# Mutations in a helical minibinder against a phage tail tube protein

The target was a bacteriophage tail tube protein, the kind of subunit that builds the channel through which a phage delivers its genome.

Target sequence: MSQVTGRAWIRVDGQELRTLPGATLDPGGVTRKAVTGGGKVHGFQEEDRAPELDCKIARTKDLDIKWLGGLTNATVMFEEDIGEKHLLREAFTMETKLSQDGSVDLKMSAISCDKV

The site lay mostly on β-strands, where hydrophobic side chains were flanked by acidic ones. A 67-residue minibinder covered it with two helices.

Starting binder sequence: SAELEAQLKRFQRRIMRDLPQFVKMKREARQGKLSGAELQAMKQLKQKARRQIQQQKRLVEAINAAN

Here is the predicted structure of the unmutated complex.
């Protein structure tokens, strides 16, 4: 499994956003897939993936959903449940989904994601 | 508008096509596998991704302004 569970802290334009618990991160990087045929493994193919963050933000009167949809150049610190930390640089929003239960689903990617 | 939202999805797809290529080149650069020309191409790809991200932001702002 490439995804890890944890919590994200998002900083952008001097503001800090805290996500609800249960955020997930795919830190990206290389995956090797077997190249197969005729019942044999003929070799491996490397696949590189961009980082992807999925998290939820509680909706309050102060939360600007339109602004969330336009985030760029954010910094994300993601801490896994096991304590490992990842830093996403130049993070940007890919998708926002507004739920009737008062939460916002936020999907982000980034130019880079590194362990720290 | 439907036109702006379609443009937004197209730019999102372009970003998610280009970022894995940049990730690959960055990894190869760390391994010392890239020539000077390839390092320059990697820089250009990064800047392309940044421009696409900014265009995505502008489209979101335009959609919000229309509402």
């Amino acid at each position: 499994m490439s995804q890890v569970t944890g919590r994200a802290w998002i900083r952008v334009d001097g503001q800090e956003l805290r996500t609800l618990p249960g955020a997930t991160l795919d830190p990206g990087g290389v995956t090797r897939k077997a190249v197969t045929g005729g019942g044999k493994v003929h070799g491996f193919q490397e696949e590189d993936r961009a980082p992807e963050l999925d998290c939820k933000i509680a909706r309050t009167k102060d939360l600007d959903i339109k602004w969330l949809g336009g985030l760029t150049n954010a910094t994300v610190m993601f801490e896994e449940d096991i304590g490992e930390k990842h830093l996403l640089r130049e993070a940007f929003t890919m998708e926002t989904k507004l739920s009737q239960d008062g939460s916002v689903d936020l999907k982000m990617s980034a130019i880079s994601c590194d362990k720290v | 508008s439907a036109e702006l939202e379609a443009q937004l999805k197209r730019f999102q797809r372009r970003i998610m096509r280009d970022l894995p290529q940049f990730v690959k080149m960055k990894r190869e650069a760390r391994q010392g596998k890239l020539s000077g020309a390839e390092l320059q191409a990697m820089k250009q790809l990064k800047q392309k991704a940044r421009r696409q991200i900014q265009q995505q932001k502008r489209l979101v702002e335009a959609i919000n302004a229309a509402n």

Binder helix 1 ran across target M94, F92 and I111 toward E46 and D48, while helix 2 met target E90, T72 and K66 and shared F92 and I111. All structures and effects described here came from computational prediction, and none was measured. Each variant was compared with its parent, the best design up to that point.

## Q12L

Binder Q12, in helix 1, lay against target M94 and hydrogen-bonded to its backbone. With leucine there, predicted binding deteriorated sharply, and the parent was kept. The variant could not be placed reliably on the target. Leucine's side chain cannot form that hydrogen bond, which may have helped position the helix.

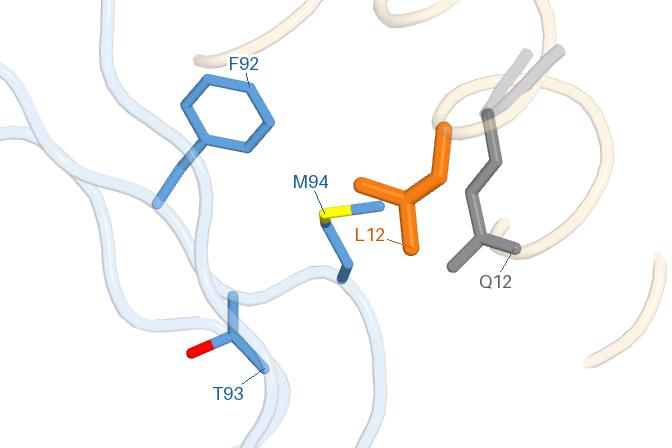
Q12L near target F92, T93 and M94, with the old side chain gray, the new one orange and target residues blue, as in all close-ups. Throughout, dashed lines are the polar contacts of just the one model drawn; the description keeps to bonds found in a majority of the models.

## P20T

Binder P20, in helix 1, only grazed target D48, R49 and A50 before its change to threonine. Judged against the parent, the variant's predicted hold was firmer, and P20T was carried forward. T20 rested against target D48, binder M16 gained target S109, and binder V60 lost target G70. Proline lacks a backbone NH and strains a helix, so its removal may have mattered more than the new contact.

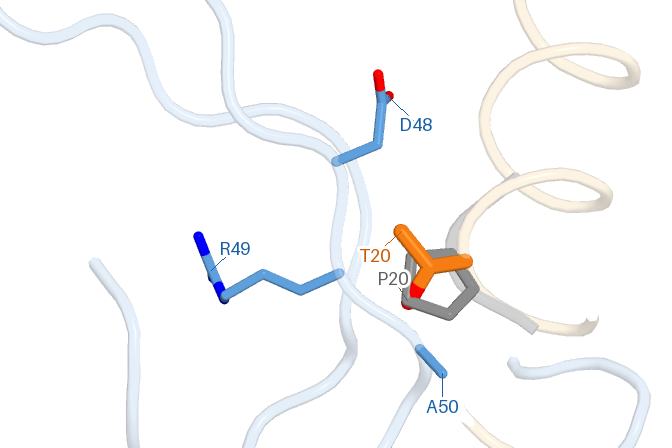
P20T beside target D48, R49 and A50.

## M16E

Binder M16, in helix 1, nestled among target E52, M94 and S109. Given glutamate there, the variant was expected to fall short of the parent in binding, and it was dropped. E16 found no stable contact, and binder I53 lost target I111. A flexible hydrophobic side chain probably suited this spot better than a charge that was costly to bury and close to target E52.

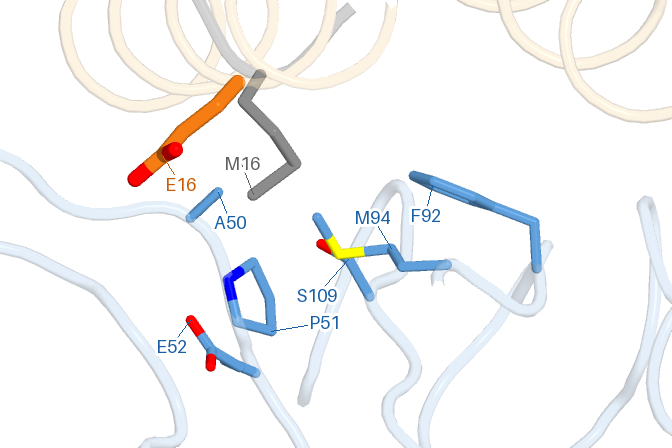
M16E among target A50, E52, F92, M94 and S109.

## Q12L and I53L

Leucine replaced both binder Q12, the partner of target M94, and I53 in helix 2, which touched target T72, F92 and I111. Predicted binding persisted about unchanged, and the parent stayed. The binder sat differently, however, with L12 on target R11 and G14, and L53 on target M77 and K85. The tie therefore did not show that the original site tolerated either leucine.

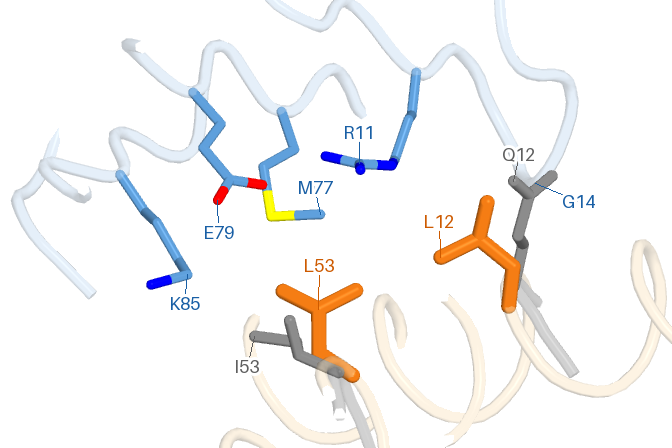
Q12L and I53L near target R11, G14, M77 and K85, with the old binder overlaid on the new pose.

## Q12F and K24Y

Two helix 1 residues became aromatic: Q12, which bonded to the backbone of target M94, and K24, which leaned on target D48. The modelled hold was far looser than the parent's, and neither mutation was kept. The binder shifted, putting F12 against target W9, R11 and E16, while Y24 hydrogen-bonded to target R89. Loss of the polar side chain at position 12 was a plausible cause, although the mutations were not separated.

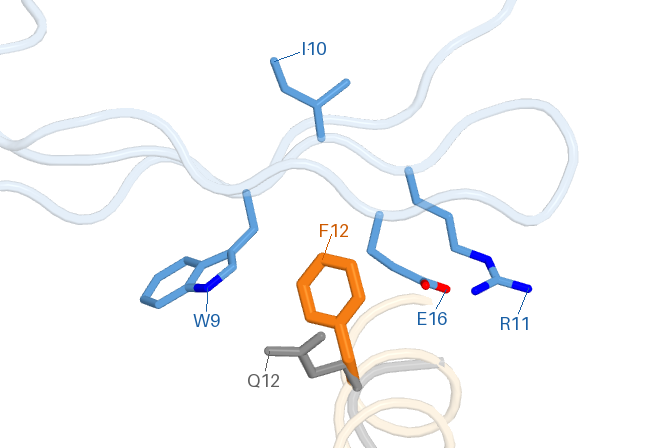
Q12F near target W9, R11 and E16, with the old binder overlaid on the new pose.

## L19V and R27N

In helix 1, L19 contacted target A50, F92 and I111, while R27 touched target V30 and formed salt bridges with E46 and D48. With both shortened, the variant was expected to bind less well than the parent and was set aside. V19 reached only target A50, and N27 merely brushed target G29 and V30. Binder F22 gained target I111 and binder R30 paired with target D114, apparently without compensating. Either the reduced hydrophobic cover or the missing salt bridges could have been responsible.

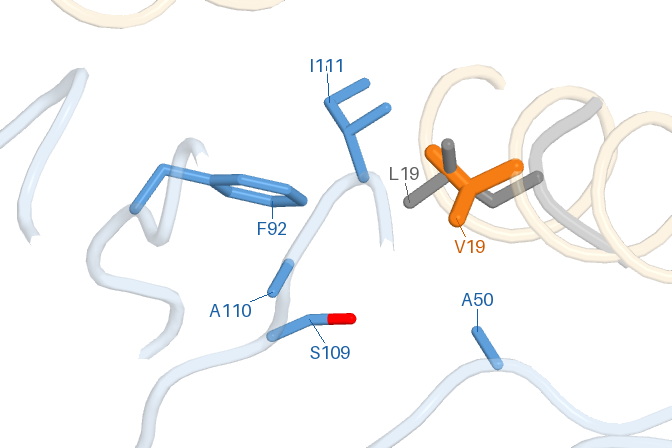
L19V facing target A50, F92 and I111.

## R50K and Q54D

In helix 2, R50 formed a salt bridge with target E90, and Q54 hydrogen-bonded to target T72. For the variant with lysine and aspartate, computed binding deteriorated, so the parent remained. K50 kept the bridge and binder K46 joined it, but D54 scarcely reached T72. Target I111 gained binder F22 and lost I53, and binder N64 left target K66. The lost hydrogen bond was one possible cause, though neither mutation was isolated.

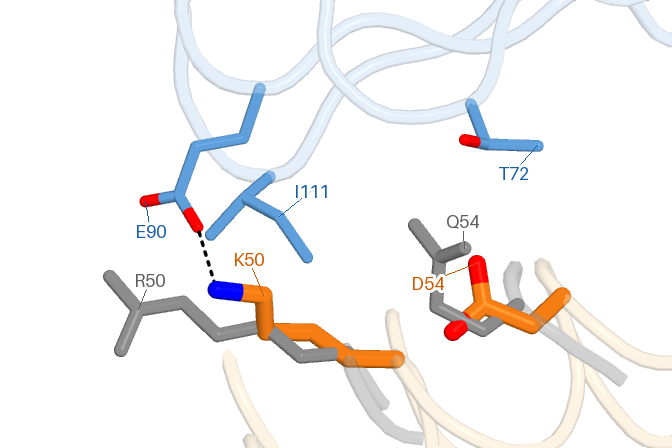
R50K and Q54D with target T72, E90 and I111.

## K24R

Binder K24, lying against target D48, became arginine. The predicted hold was looser than the parent's, and lysine was retained. R24 kept both the positive charge and the D48 contact, so the contacts did not explain the decline.

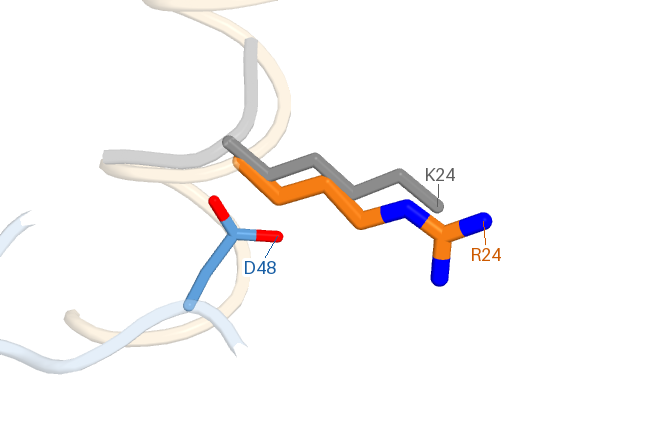
K24R beside target D48.

## N64R

Binder N64, near the end of helix 2, touched target K66. Given arginine, the variant was expected to fall far short of the parent in binding and was discarded. No dependable arrangement of the complex emerged. A long, positive side chain may have been crowded here or repelled by K66.

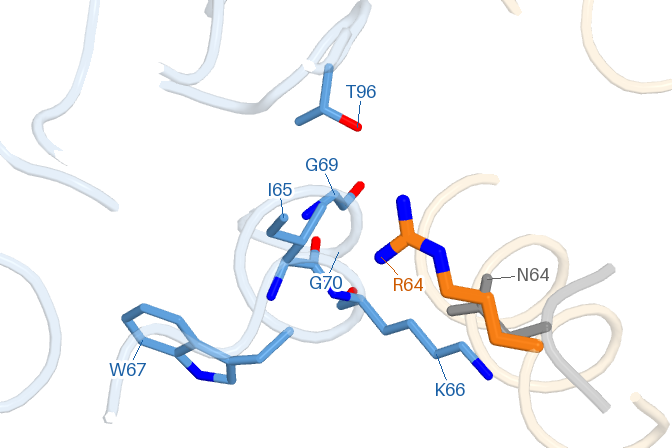
N64R near target K66, W67 and G69, with the variant overlaid on the parent's pose.

## I53Y

Binder I53, seated against target T72, F92 and I111, became tyrosine. Predicted binding deteriorated greatly, and isoleucine stayed. The binder's position became uncertain, leaving no new contacts to interpret. The large ring and its hydroxyl probably did not fit a space suited to a compact aliphatic group.

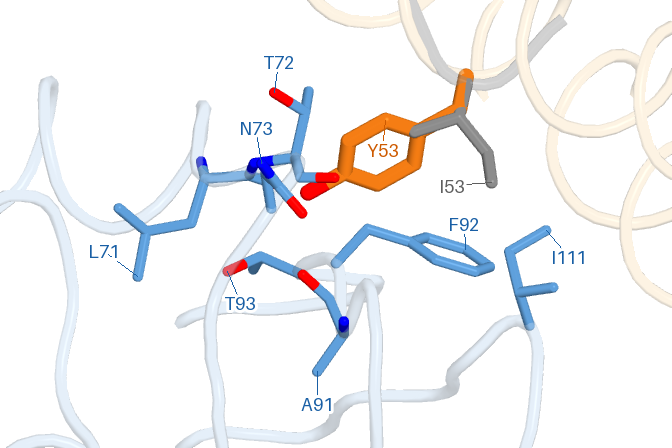
I53Y near target T72, F92 and I111, with the variant overlaid on the parent's pose.

## Q54H

Histidine replaced binder Q54, which touched and hydrogen-bonded to target T72. Judged against the parent, the modelled hold was looser, and the mutation was dropped. H54 hardly met T72, and binder N64 lost target K66. Both histidine and aspartate had failed to keep the bond, suggesting that glutamine's reach and flexibility mattered.

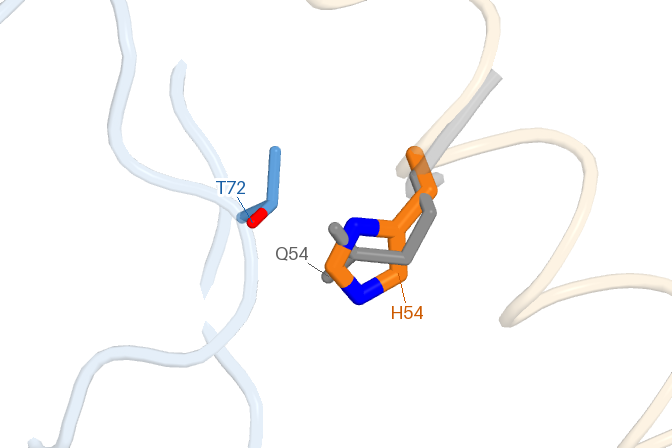
Q54H beside target T72.

## Q12H

Histidine next replaced binder Q12 at the backbone of target M94. This variant was expected to roughly equal the parent in binding, and it was not adopted. H12 preserved both the hydrogen bond and the packing against M94. Since leucine and phenylalanine variants had all lost the original pose, that bond seemed more important than glutamine itself.

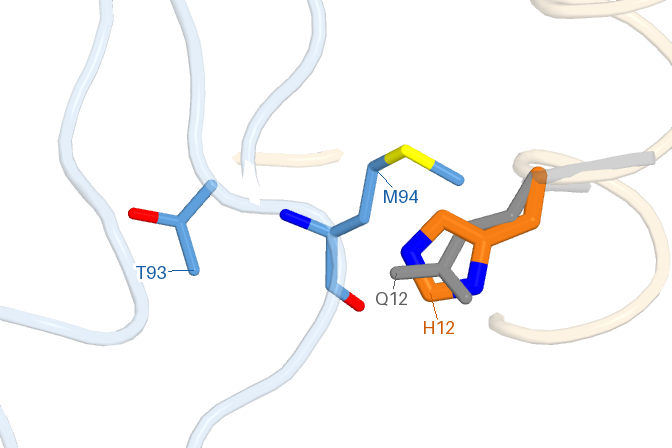
Q12H against target T93 and M94.

## V23A

Binder V23, in helix 1, touched target G29 in the parent and was trimmed to alanine. Computed binding was essentially unchanged, and valine stayed. A23 only skimmed target D48 and R49, while binder T20 lost target D48 and binder N64 lost target K66. These contacts apparently contributed little.

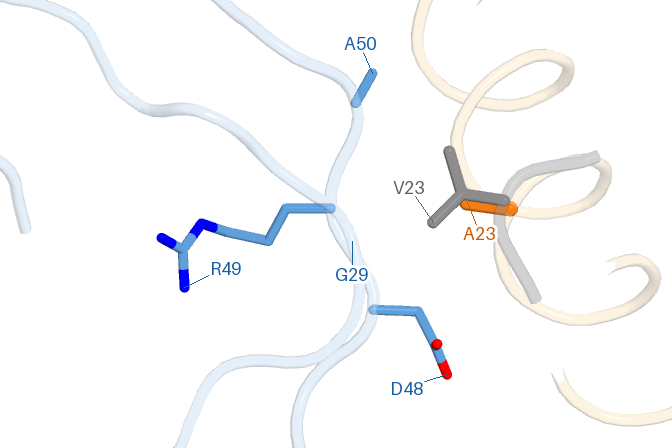
V23A near target G29, D48, R49 and A50.

## R27S

Serine replaced binder R27, which touched target V30 and bridged to E46 and D48. The predicted hold was neither firmer nor looser, so the parent was kept. S27 retained V30 without either salt bridge. Exposed ion pairs often yield little because water competes for them, and the result pointed to L19V as the likelier liability in the L19V and R27N variant.

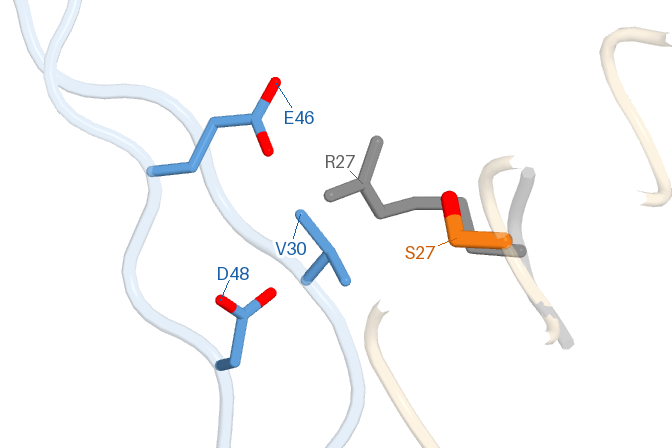
R27S with target V30, E46 and D48.

## F22Y and A49L

Binder F22 in helix 1 and A49 in helix 2 each made only glancing contact with target I111. Given tyrosine and leucine, respectively, the variant was expected to surpass the parent in binding, and it became the new parent. Y22 settled against I111, and binder K26 gained a hydrogen bond to the I111 backbone. L49 had no consistent target contact, although it might have supported packing between the helices. The gain could not be assigned to either mutation alone.

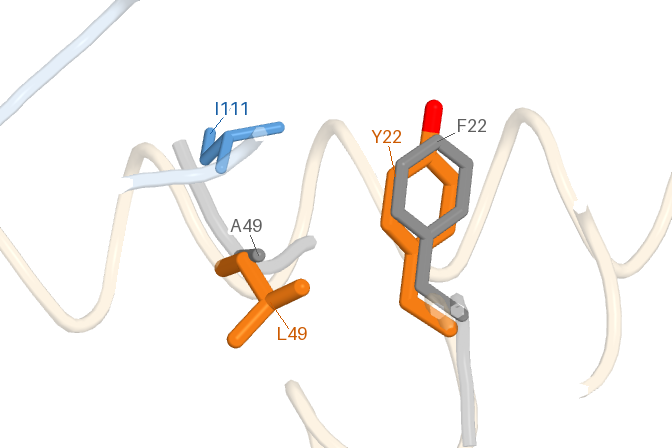
F22Y and A49L near target I111.

## T20A

Binder T20, resting on target D48, became alanine. Predicted binding remained about the same, and threonine was retained. A20 only grazed target D48, R49 and A50, while binder M16 gained target A50. This supported the idea that P20T had helped mainly by removing proline.

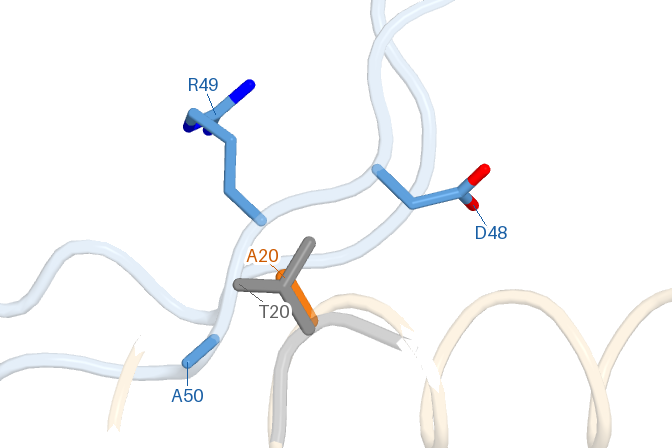
T20A beside target D48, R49 and A50.

## K24Q and R27E

These mutations neutralized binder K24, next to target D48, and reversed the charge of R27, which bridged to target E46 and D48. The modelled hold was about as firm as the parent's, and neither was adopted. Q24 still touched target D48, E27 touched target V30, and binder V23 gained target G29. Elsewhere, binder K9 lost its salt bridge to target E95, K26 its bond to target I111, and Q54 its packing on target T72. Charge matching at this acidic edge appeared dispensable.

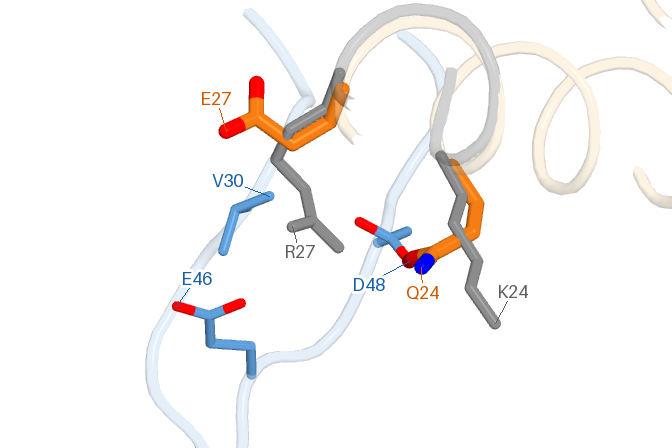
K24Q and R27E with target V30, E46 and D48.

## The resulting design: P20T, F22Y and A49L

The best design carried these three mutations. It was predicted to bind far better than the starting design, and its interface was modelled with confidence.

Final binder sequence: SAELEAQLKRFQRRIMRDLTQYVKMKREARQGKLSGAELQAMKQLKQKLRRQIQQQKRLVEAINAAN

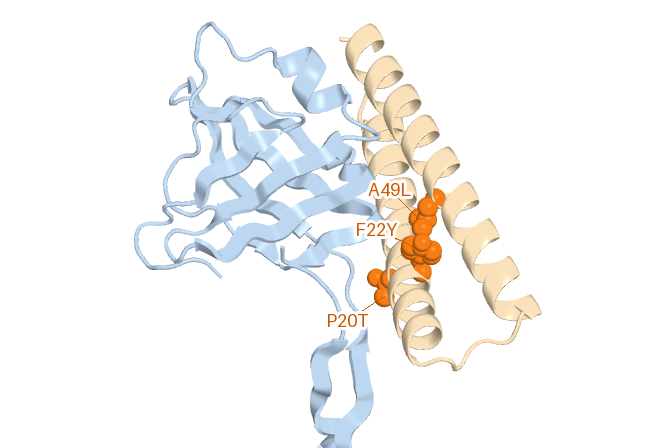
The whole final complex, with the target pale blue, the binder pale orange and the side chains changed by P20T, F22Y and A49L as orange spheres.

## What the target wanted from a binder

The predictions favored hydrophobic cover over target F92, M94 and I111, supplied by binder I15, M16, L19 and I53. Fit mattered: glutamate at 16 and tyrosine at 53 were disfavored, as was, probably, a shorter side chain at 19. Y22 and L49 were favored as a pair, and position 20 did well with threonine or alanine in place of proline.

Around that core, the predictions favored a hydrogen-bonding residue at binder position 12, glutamine or histidine, for the backbone of target M94, and glutamine at 54 for target T72. Hydrophobic replacements at 12 and arginine at 24 or 64 were changes to avoid. Binder K46 and R50 paired with target E90, but their separate value was untested. Positions 23 and 27 were permissive, so the predictions gave more weight to a snug core and well-placed hydrogen bonds than to salt bridges with target E46 and D48.